Nanobody design against an isochorismatase-like domain-containing protein

Target, a eukaryotic isochorismatase-like domain-containing protein (possibly a single domain of it): MTSATVQLPRATALLVIDAQSGFNHGSYKGVASSTPECLPNIAKIIAAFRSALLPIIHIHHHSTNPKSVFHPGTNPDGVQVLPEAAPIPTEPVLIKNVNSGFIGTGLEQLLQDQKITTLVVVGLTTSHCVSTTVRMAGNLGWEVYLLRDATAMYPMPAAPGAPEGVKIFDAKTMHEVALTELHEEFATVVKTEEIILAVEDVGK

Starting binder, a 112-residue nanobody (VHH): EVQLVESGGGLVQAGGSLRLSCVASGITIRFAALAWYRQPPGNERDWVATISVGQTLYADSVKGRFTVSRDNAKNTLYLQMNSLEPEDTATYYCWDETSNIWGQGTLVTVSS

Predicted complex (target, then binder):
């Protein structure tokens, strides 16, 4: 008989990506995401990491595009953290202006300084900042777990030149395709509850 | 309670320099995301610069002239402003992203 239980080393950190109020603003306002349980699960995994005294690193996006809901100069309320992901003073907050949480931030150095080997990743959105950060983390040599029920996507218009009649991809399709592309190549896609169990079992 | 207190504003001639300070209490700035904003007379508040762990971000209008920094031991955020222009005249505010708390502001007037 084979067990598929997730096991995490003590050298594990949580990355919380772009859990910000701008996802309730502008073109996102009133739009259902792929993952209604995303924010509740982010809150749960944060609580689990805090209980286990494992590092939590928050990454926030500040867009350089004045039209973005995440631009500090035109929409400072949009950059505010969502309550489910509110940091505490001992948890670093890193600011990025591109999709990867590694570019132009102190993230790589912070992880190296703490001798982190394994990352658990949650946040928004599955296809953009989450995907880019996970891909880069994998390429940089970290073991990555991506929580499918603690990340989310939104509907997206089809790219130019799509087949006739193909106008928009729904949020769930975008989410599942993004996860599929990441799984086994850059990350291990799992559920929040699997990681909570693994965190409680960290070799203490 | 989070408090942010700005100082260092004043009157300066065009081409001059000025350093603003923002002393924080109730937060530890070492890991915080902090920003400078400015409100020109009769206008809305504009973003100036942001500092986080390992990165600084600047509005295009101030790149190369302004530098944001922090002193973790003094729990203080700084804005070094060089090559000042009359268009830089504004009340300057520091802001803590997480608490959404603003300072009271410090006035900078750049004369031609």
């Amino acid at each position: 008989m084979t067990s598929a239980t997730v096991q995490l080393p003590r050298a594990t950190a949580l990355l919380v990506i772009d859990a910000q109020s701008g996802f309730n603003h502008g073109s996102y306002k009133g739009v259902a995401s792929s993952t209604p349980e995303c924010l509740p699960n982010i809150a749960k995994i944060i609580a689990a990491f805090r209980s286990a005294l494992l590092p939590i690193i928050h990454i926030h996006h500040h867009s350089t595009n004045p039209k973005s809901v995440f631009h500090p100069g035109t929409n400072p309320d949009g950059v505010q953290v969502l309550p489910e992901a509110a940091p505490i003073p001992t948890e670093p907050v890193l600011i990025k202006n591109v999709n990867s949480g590694f570019i132009g931030t102190g993230l790589e150095q912070l992880l190296q300084d703490q001798k982190i080997t394994t990352l658990v990743v949650v946040g928004l959105t599955t296809s953009h900042c989450v995907s880019t950060t996970v891909r880069m983390a994998g390429n940089l040599g970290w073991e990555v777990y991506l929580l499918r029920d603690a990340t989310a996507m939104y509907p997206m218009p089809a790219a130019p030149g799509a087949p006739e009649g193909v106008k928009i991809f729904d949020a769930k399709t975008m989410h599942e395709v993004a996860l599929t592309e990441l799984h086994e190549e850059f990350a291990t896609v799992v559920k929040t509850e699997e990681i909570i169990l693994a965190v409680e079992d960290v070799g203490k | 309670e989070v408090q942010l207190v700005e100082s260092g504003g004043g009157l300066v001639q065009a081409g001059g320099s000025l350093r603003l300070s923002c002393v924080a209490s109730g937060i530890t700035i070492r890991f915080a995301a902090l920003a400078w904003y400015r409100q020109p007379p009769g206008n809305e508040r504009d973003w100036v610069a942001t500092i986080s762990v390992g990165q600084t971000l600047y509005a295009d209008s101030v790149k190369g002239r302004f530098t944001v920094s922090r002193d973790n031991a003094k729990n203080t955020l700084y804005l070094q402003m060089n090559s000042l222009e009359p268009e830089d005249t504004a009340t300057y505010y520091c802001w803590d992203e997480t608490s959404n708390i603003w300072g009271q502001g410090t006035l900078v007037t750049v004369s031609s």

Residues are numbered sequentially along each chain, not by an antibody scheme. All structures and changes in binding described here are computed, and no measurement confirms them.

The site centers on the target's strand residues V93, L94 and I95, together with H60 and H62 and the surrounding proline-rich loops. In the starting model, the binder's CDR1 rests F31 on target P92, forms a backbone-to-backbone hydrogen bond from F31 to target V93, and sets A33 against target V93 and I95. CDR2 lies along target L94 and I95 and reaches G104. In CDR3, E97 hydrogen-bonds to both target histidines, while W95, T98 and N100 meet target V79, P87 and Q80, respectively. The binder's framework residues Y37 and W47 cover target P72. Mutations always refer to the binder, and each design is built on and compared with the running best.

Design 1. S52I, in CDR2, is predicted to impair binding severely. The original serine nestles against target L94 and I95 and hydrogen-bonds to the I95 backbone. Isoleucine is branched and has no hydroxyl, so it may both crowd the strand and leave that backbone group without a partner. The variant cannot be placed reliably on the target, so this remains an inference. The starting design stays the running best.

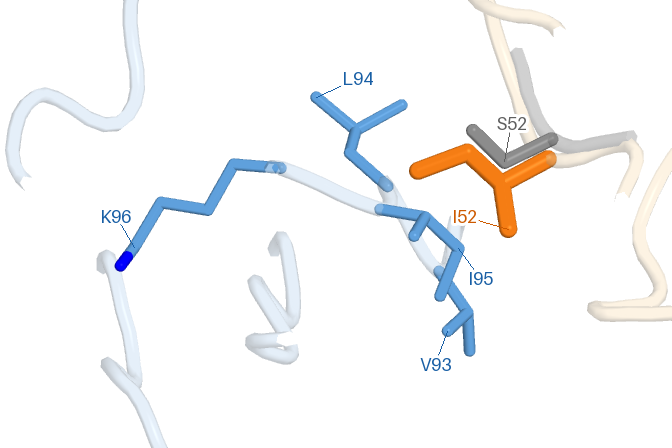
S52I overlaid on the earlier design's pose near target V93, L94, I95 and K96, with the old side chain gray, the new one orange and target residues blue. Dashes in these pictures mark polar contacts in a single prediction; some don't hold up in repeat predictions, and the text doesn't count them.

Design 2. T28I, in CDR1, is predicted to boost binding. The threonine makes no consistent contact with the target, whereas isoleucine lies against target P89 and T90. A proline ring and a threonine methyl offer a nonpolar surface, and covering it probably outweighs the accompanying loss of packing between binder L57 and target I95. T28I is carried forward.

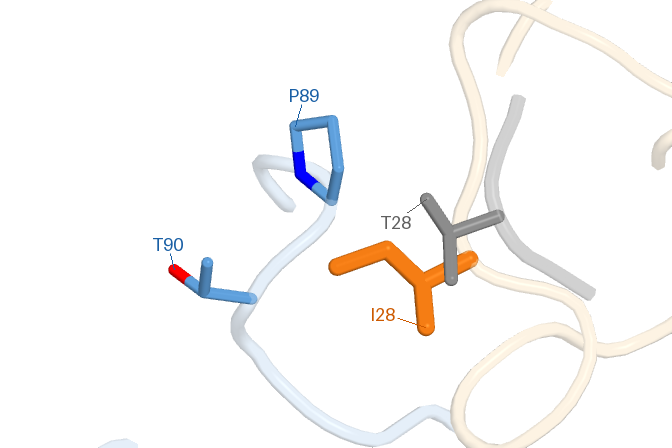
T28I beside target P89 and T90.

Design 3. A32L/G54H, in CDR1 and CDR2, is a far poorer predicted binder. A32 only grazes target V93, and the leucine does no more than graze target I88 and P89. G54 skims the target's G104–G106 loop, and the histidine settles onto G106. Binder Q55 and L57 gain contact with target I95, but other contacts go: binder I28 leaves target P89, binder S52 leaves target L94, and binder V53 loses its backbone hydrogen bond to target G106. The added bulk may shift both loops, though the two effects cannot be separated. Neither mutation is kept.

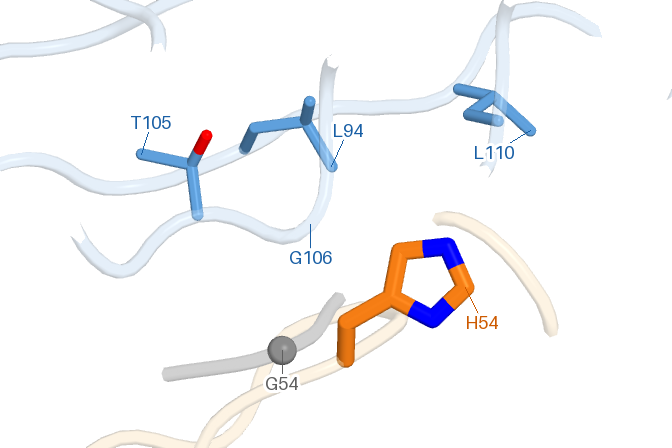
G54H with target L94, T105, G106 and L110.

Design 4. T50L/S52E, both in CDR2, underperforms in silico. The leucine packs against target I95, which the threonine only brushes. The glutamate still touches target L94 but lacks the serine's packing on target I95 and its hydrogen bond to that backbone. A long, charged side chain seems ill suited to this nonpolar stretch, although the leucine could share the blame. The running best remains design 2.

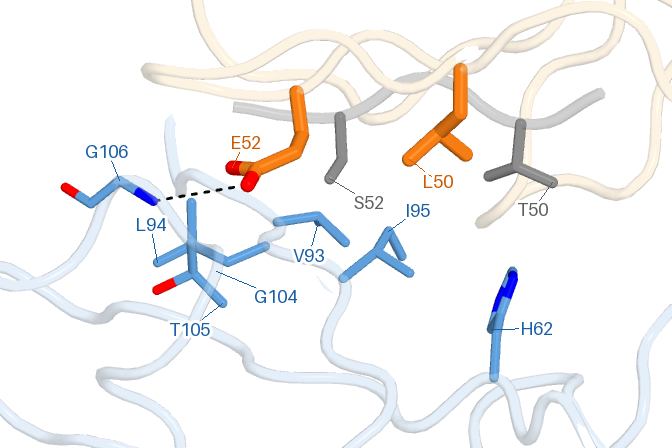
T50L/S52E among target H62, V93, L94, I95 and G104 to G106.

Design 5. L57D, in CDR2, is predicted to improve binding. In the running best, the leucine is only marginally in touch with target I95 and N97, and the aspartate is just as marginal against N97. The contacts do not explain the gain, though a polar residue may simply suit this loosely packed position better. L57D joins T28I in the running best.

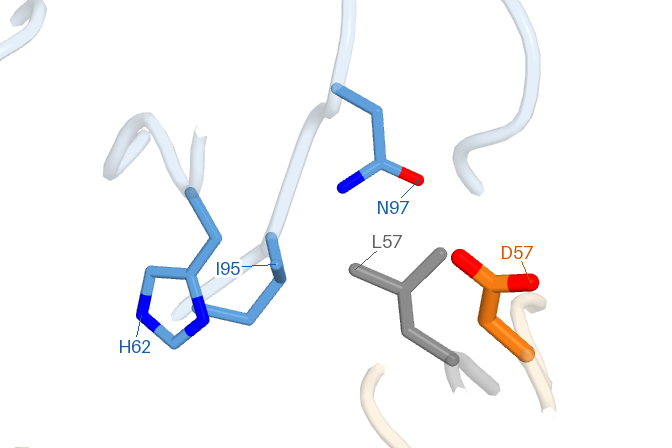
L57D near target H62, I95 and N97.

Design 6. G54Y is predicted to diminish binding. The glycine hardly meets target T105 and G106, while tyrosine spreads over target G106, Q109 and L110 and hydrogen-bonds to D113. However, the backbone hydrogen bond between binder V53 and target G106 disappears, as does binder S52's packing on target L94. The new contacts apparently fail to make up for a less well seated CDR2, and glycine is retained.

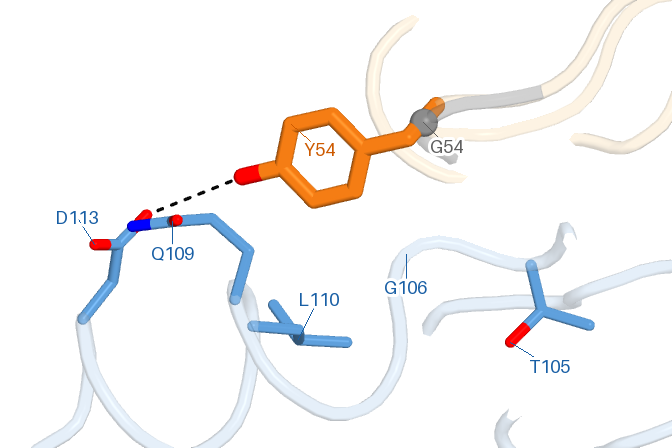
G54Y with target T105, G106, Q109, L110 and D113.

Design 7. A32V/N100M, in CDR1 and CDR3, is predicted to be very harmful. Beforehand, A32 sits at the fringe of target V93 and N100 rests on target Q80. Valine adds branching beside the strand, and methionine removes an amide that suits a glutamine neighbor. Either could matter, but the model yields no dependable pose from which to judge. Both mutations are dropped.

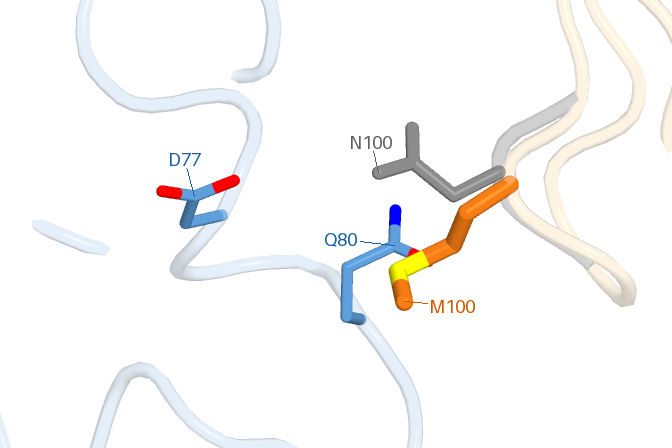
N100M superimposed on the earlier design's pose, with target D77 and Q80.

Design 8. G54N underperforms by a wide margin in silico. The asparagine makes no lasting target contact in place of the glycine's light touch on T105 and G106, and binder V53 again loses its backbone hydrogen bond to target G106. Since side chains of different size and chemistry share this loss, the loop probably relies on a close approach or a backbone shape that glycine allows. Design 5 remains the running best.

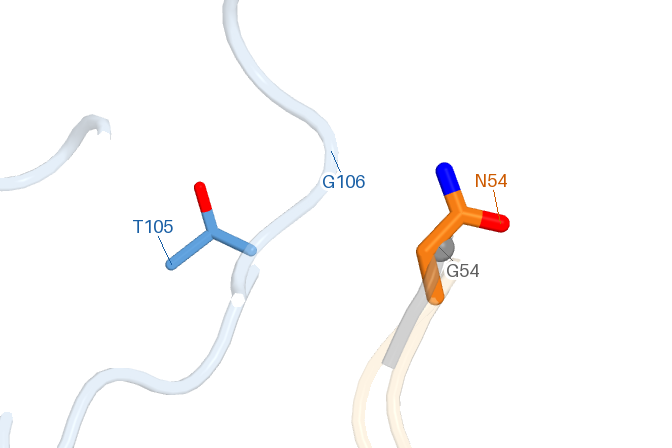
G54N next to target T105 and G106.

Design 9. S52H/E97I, in CDR2 and CDR3, is a much poorer predicted binder. Histidine puts a ring where the small serine fits against target L94 and I95. The glutamate hydrogen-bonds to target H60 and H62 and packs against them and I95, and isoleucine cannot supply those bonds. No trustworthy pose emerges, so the loss cannot be assigned to either mutation, and neither is kept.

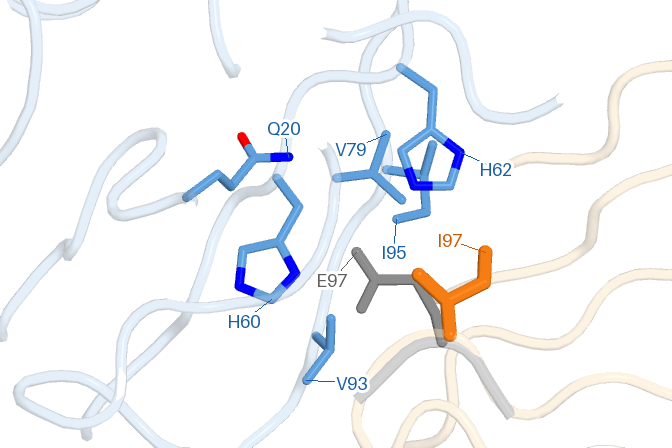
E97I placed on the earlier design's pose, among target Q20, H60, H62, V79, V93 and I95.

Design 10. F31L/T50A, in CDR1 and CDR2, outperforms the running best in silico. Leucine preserves the phenylalanine's packing on target T90 and P92 and its backbone hydrogen bond to V93. Alanine, like the threonine, only skirts target I95. The changes appear elsewhere: binder W47 gains packing on target P72 and G73, and binder D57 hydrogen-bonds to target N97, while binder E97 stops packing on target H62. Smaller side chains may let the binder settle more comfortably, but neither mutation is tested alone. Both are carried forward.

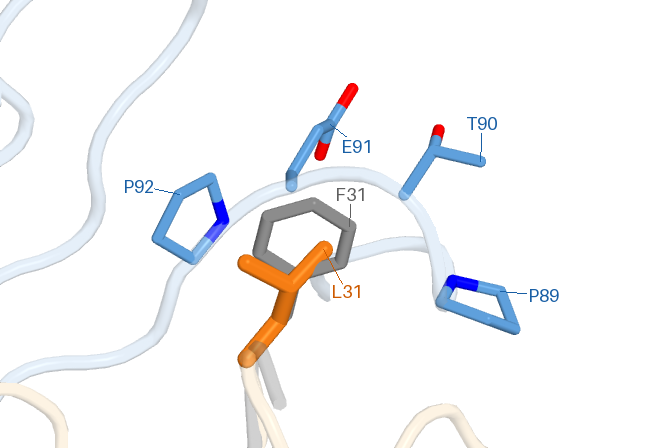
F31L against target P89, T90, E91 and P92.

Design 11. L31K/E97Q, in CDR1 and CDR3, is predicted to diminish binding sharply. Lysine brings a charge to where leucine covers target T90 and P92. Glutamine keeps the glutamate's length but removes the charge from the group that bonds to target H60 and H62. Either change could weaken the interface, and with the variant's position on the target uncertain, its contacts cannot decide between them. Design 10 stays the running best.

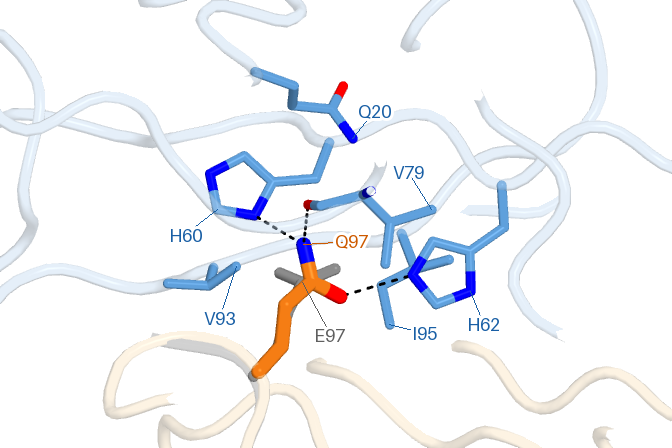
E97Q with target Q20, H60, H62, V79, V93 and I95.

Design 12. E97D/T98G, both in CDR3, is a better predicted binder. Aspartate keeps the hydrogen bonds to target H60 and H62 and the packing on H60. Glycine gives up the threonine's packing on target P87 and only lightly touches V81, P87 and V93, while binder W47 loses contact with target G73. The contacts alone do not account for the improvement. Possibly a shorter acid and a more flexible neighbor reach the histidines with less strain. The pair enters the running best.

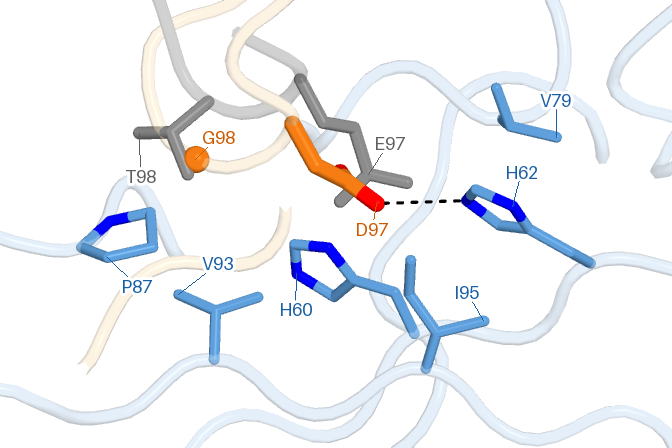
E97D/T98G near target H60, H62, V79, P87, V93 and I95.

Design 13. L31G is predicted to impair binding greatly. The backbone hydrogen bond to target V93 survives, but the leucine's packing on target T90 and P92 is gone. This suggests that the position needs a nonpolar side chain, such as leucine or phenylalanine, as well as its backbone bond. Glycine may also loosen CDR1. Leucine stays.

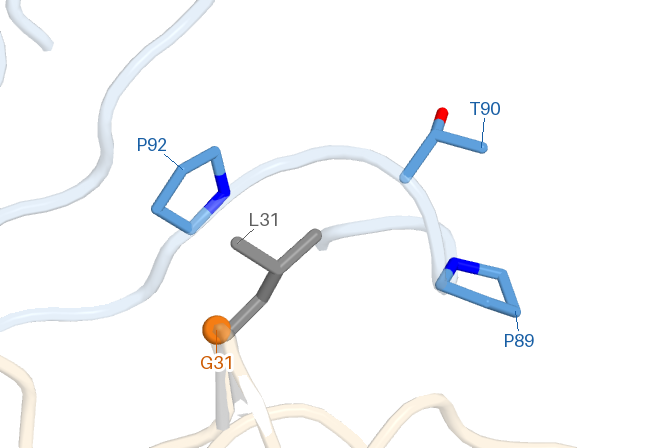
L31G beside target P89, T90 and P92.

Design 14. G54Y/D57E, both in CDR2, is a far poorer predicted binder. Tyrosine packs on target T105 and G106, which the glycine only skims, and glutamate keeps the aspartate's hydrogen bond to target N97. Binder S52 loses its bond to the target I95 backbone, and binder V53 loses both its backbone bond to target G106 and its packing on L110. The pattern echoes design 6 and points to the tyrosine, though the glutamate may contribute. Neither is adopted.

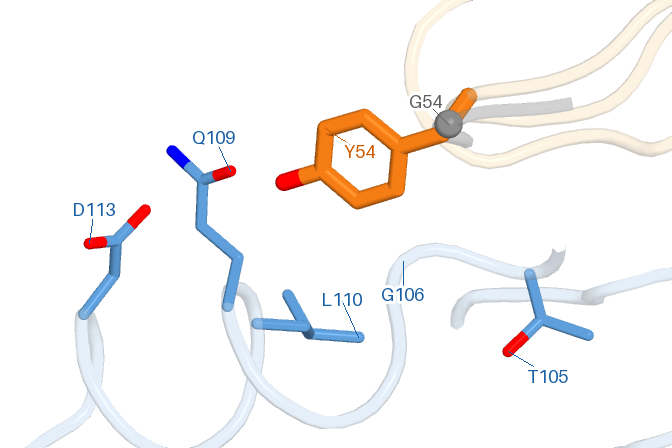
G54Y alongside target T105, G106, Q109, L110 and D113.

Design 15. G98F, in CDR3, is predicted to be strongly harmful. Where glycine makes only glancing contact, phenylalanine packs on target P87, I88 and P89. Yet binder D97 loses its hydrogen bond to target H62, and binder V53 and Q55 lose their packing on target L110 and I95, respectively. The ring probably props the binder away from its more valuable contacts. Glycine is retained.

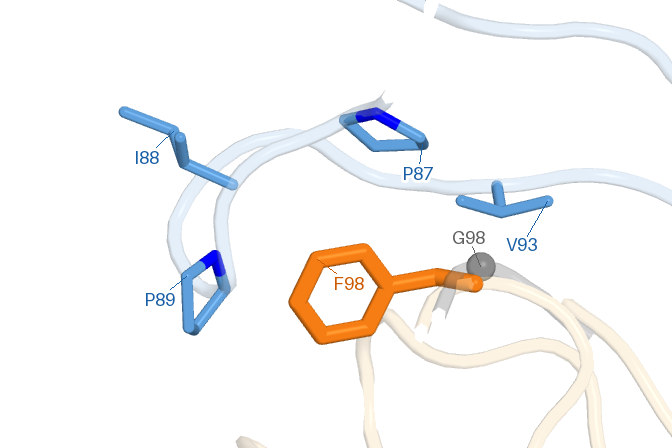
G98F with target P87, I88, P89 and V93.

Design 16. S52D is predicted to diminish binding substantially. Like serine, aspartate touches target L94 and hydrogen-bonds to the I95 backbone, but it no longer packs on I95. Binder Q55 also loses its hold on target I95, and binder V53 loses its backbone bond to target G106. A hydrogen bond at position 52 thus seems insufficient, and the serine's small size and lack of charge probably matter too. The mutation is not kept.

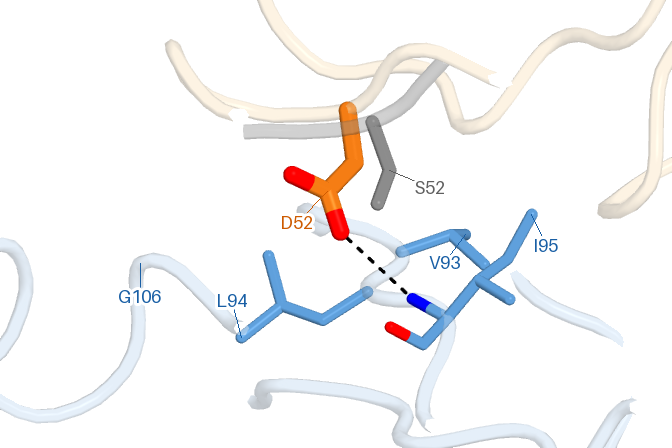
S52D near target V93, L94, I95 and G106.

The overall best is design 12, which carries T28I/F31L/T50A/L57D/E97D/T98G. It is a far better predicted binder than the starting design, and its interface is modelled with confidence.

Final sequence: EVQLVESGGGLVQAGGSLRLSCVASGIIIRLAALAWYRQPPGNERDWVAAISVGQTDYADSVKGRFTVSRDNAKNTLYLQMNSLEPEDTATYYCWDDGSNIWGQGTLVTVSS

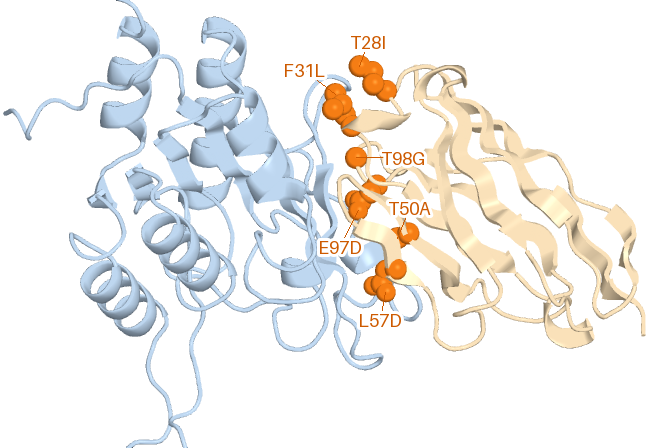
The whole final complex, with the target pale blue, the binder pale orange and the side chains that differ from the start as orange spheres.

The predictions favor a binder that lies close along the target's V93–I95 strand, held by backbone hydrogen bonds from binder position 31 to target V93 and from binder V53 to target G106. In CDR1, they favor nonpolar side chains at 28 and 31 over target P89, T90 and P92. In CDR2, they favor serine at 52, glycine at 54 and aspartate at 57, facing target N97. In CDR3, the preferred designs keep an acid at 97 for target H60 and H62, with the best result from aspartate followed by glycine, although position 97 is never changed alone. Binder A33, Y37, W47, Q55, W95 and N100 complete the modelled interface, and alanine at 32 and 50 is supported only by paired mutations.

The predictions argue against replacing binder S52 or G54, stripping the side chain from position 31, or placing a large ring at 98. On this target, added bulk tends to be unfavorable when its new contacts come at the expense of the existing hydrogen bonds.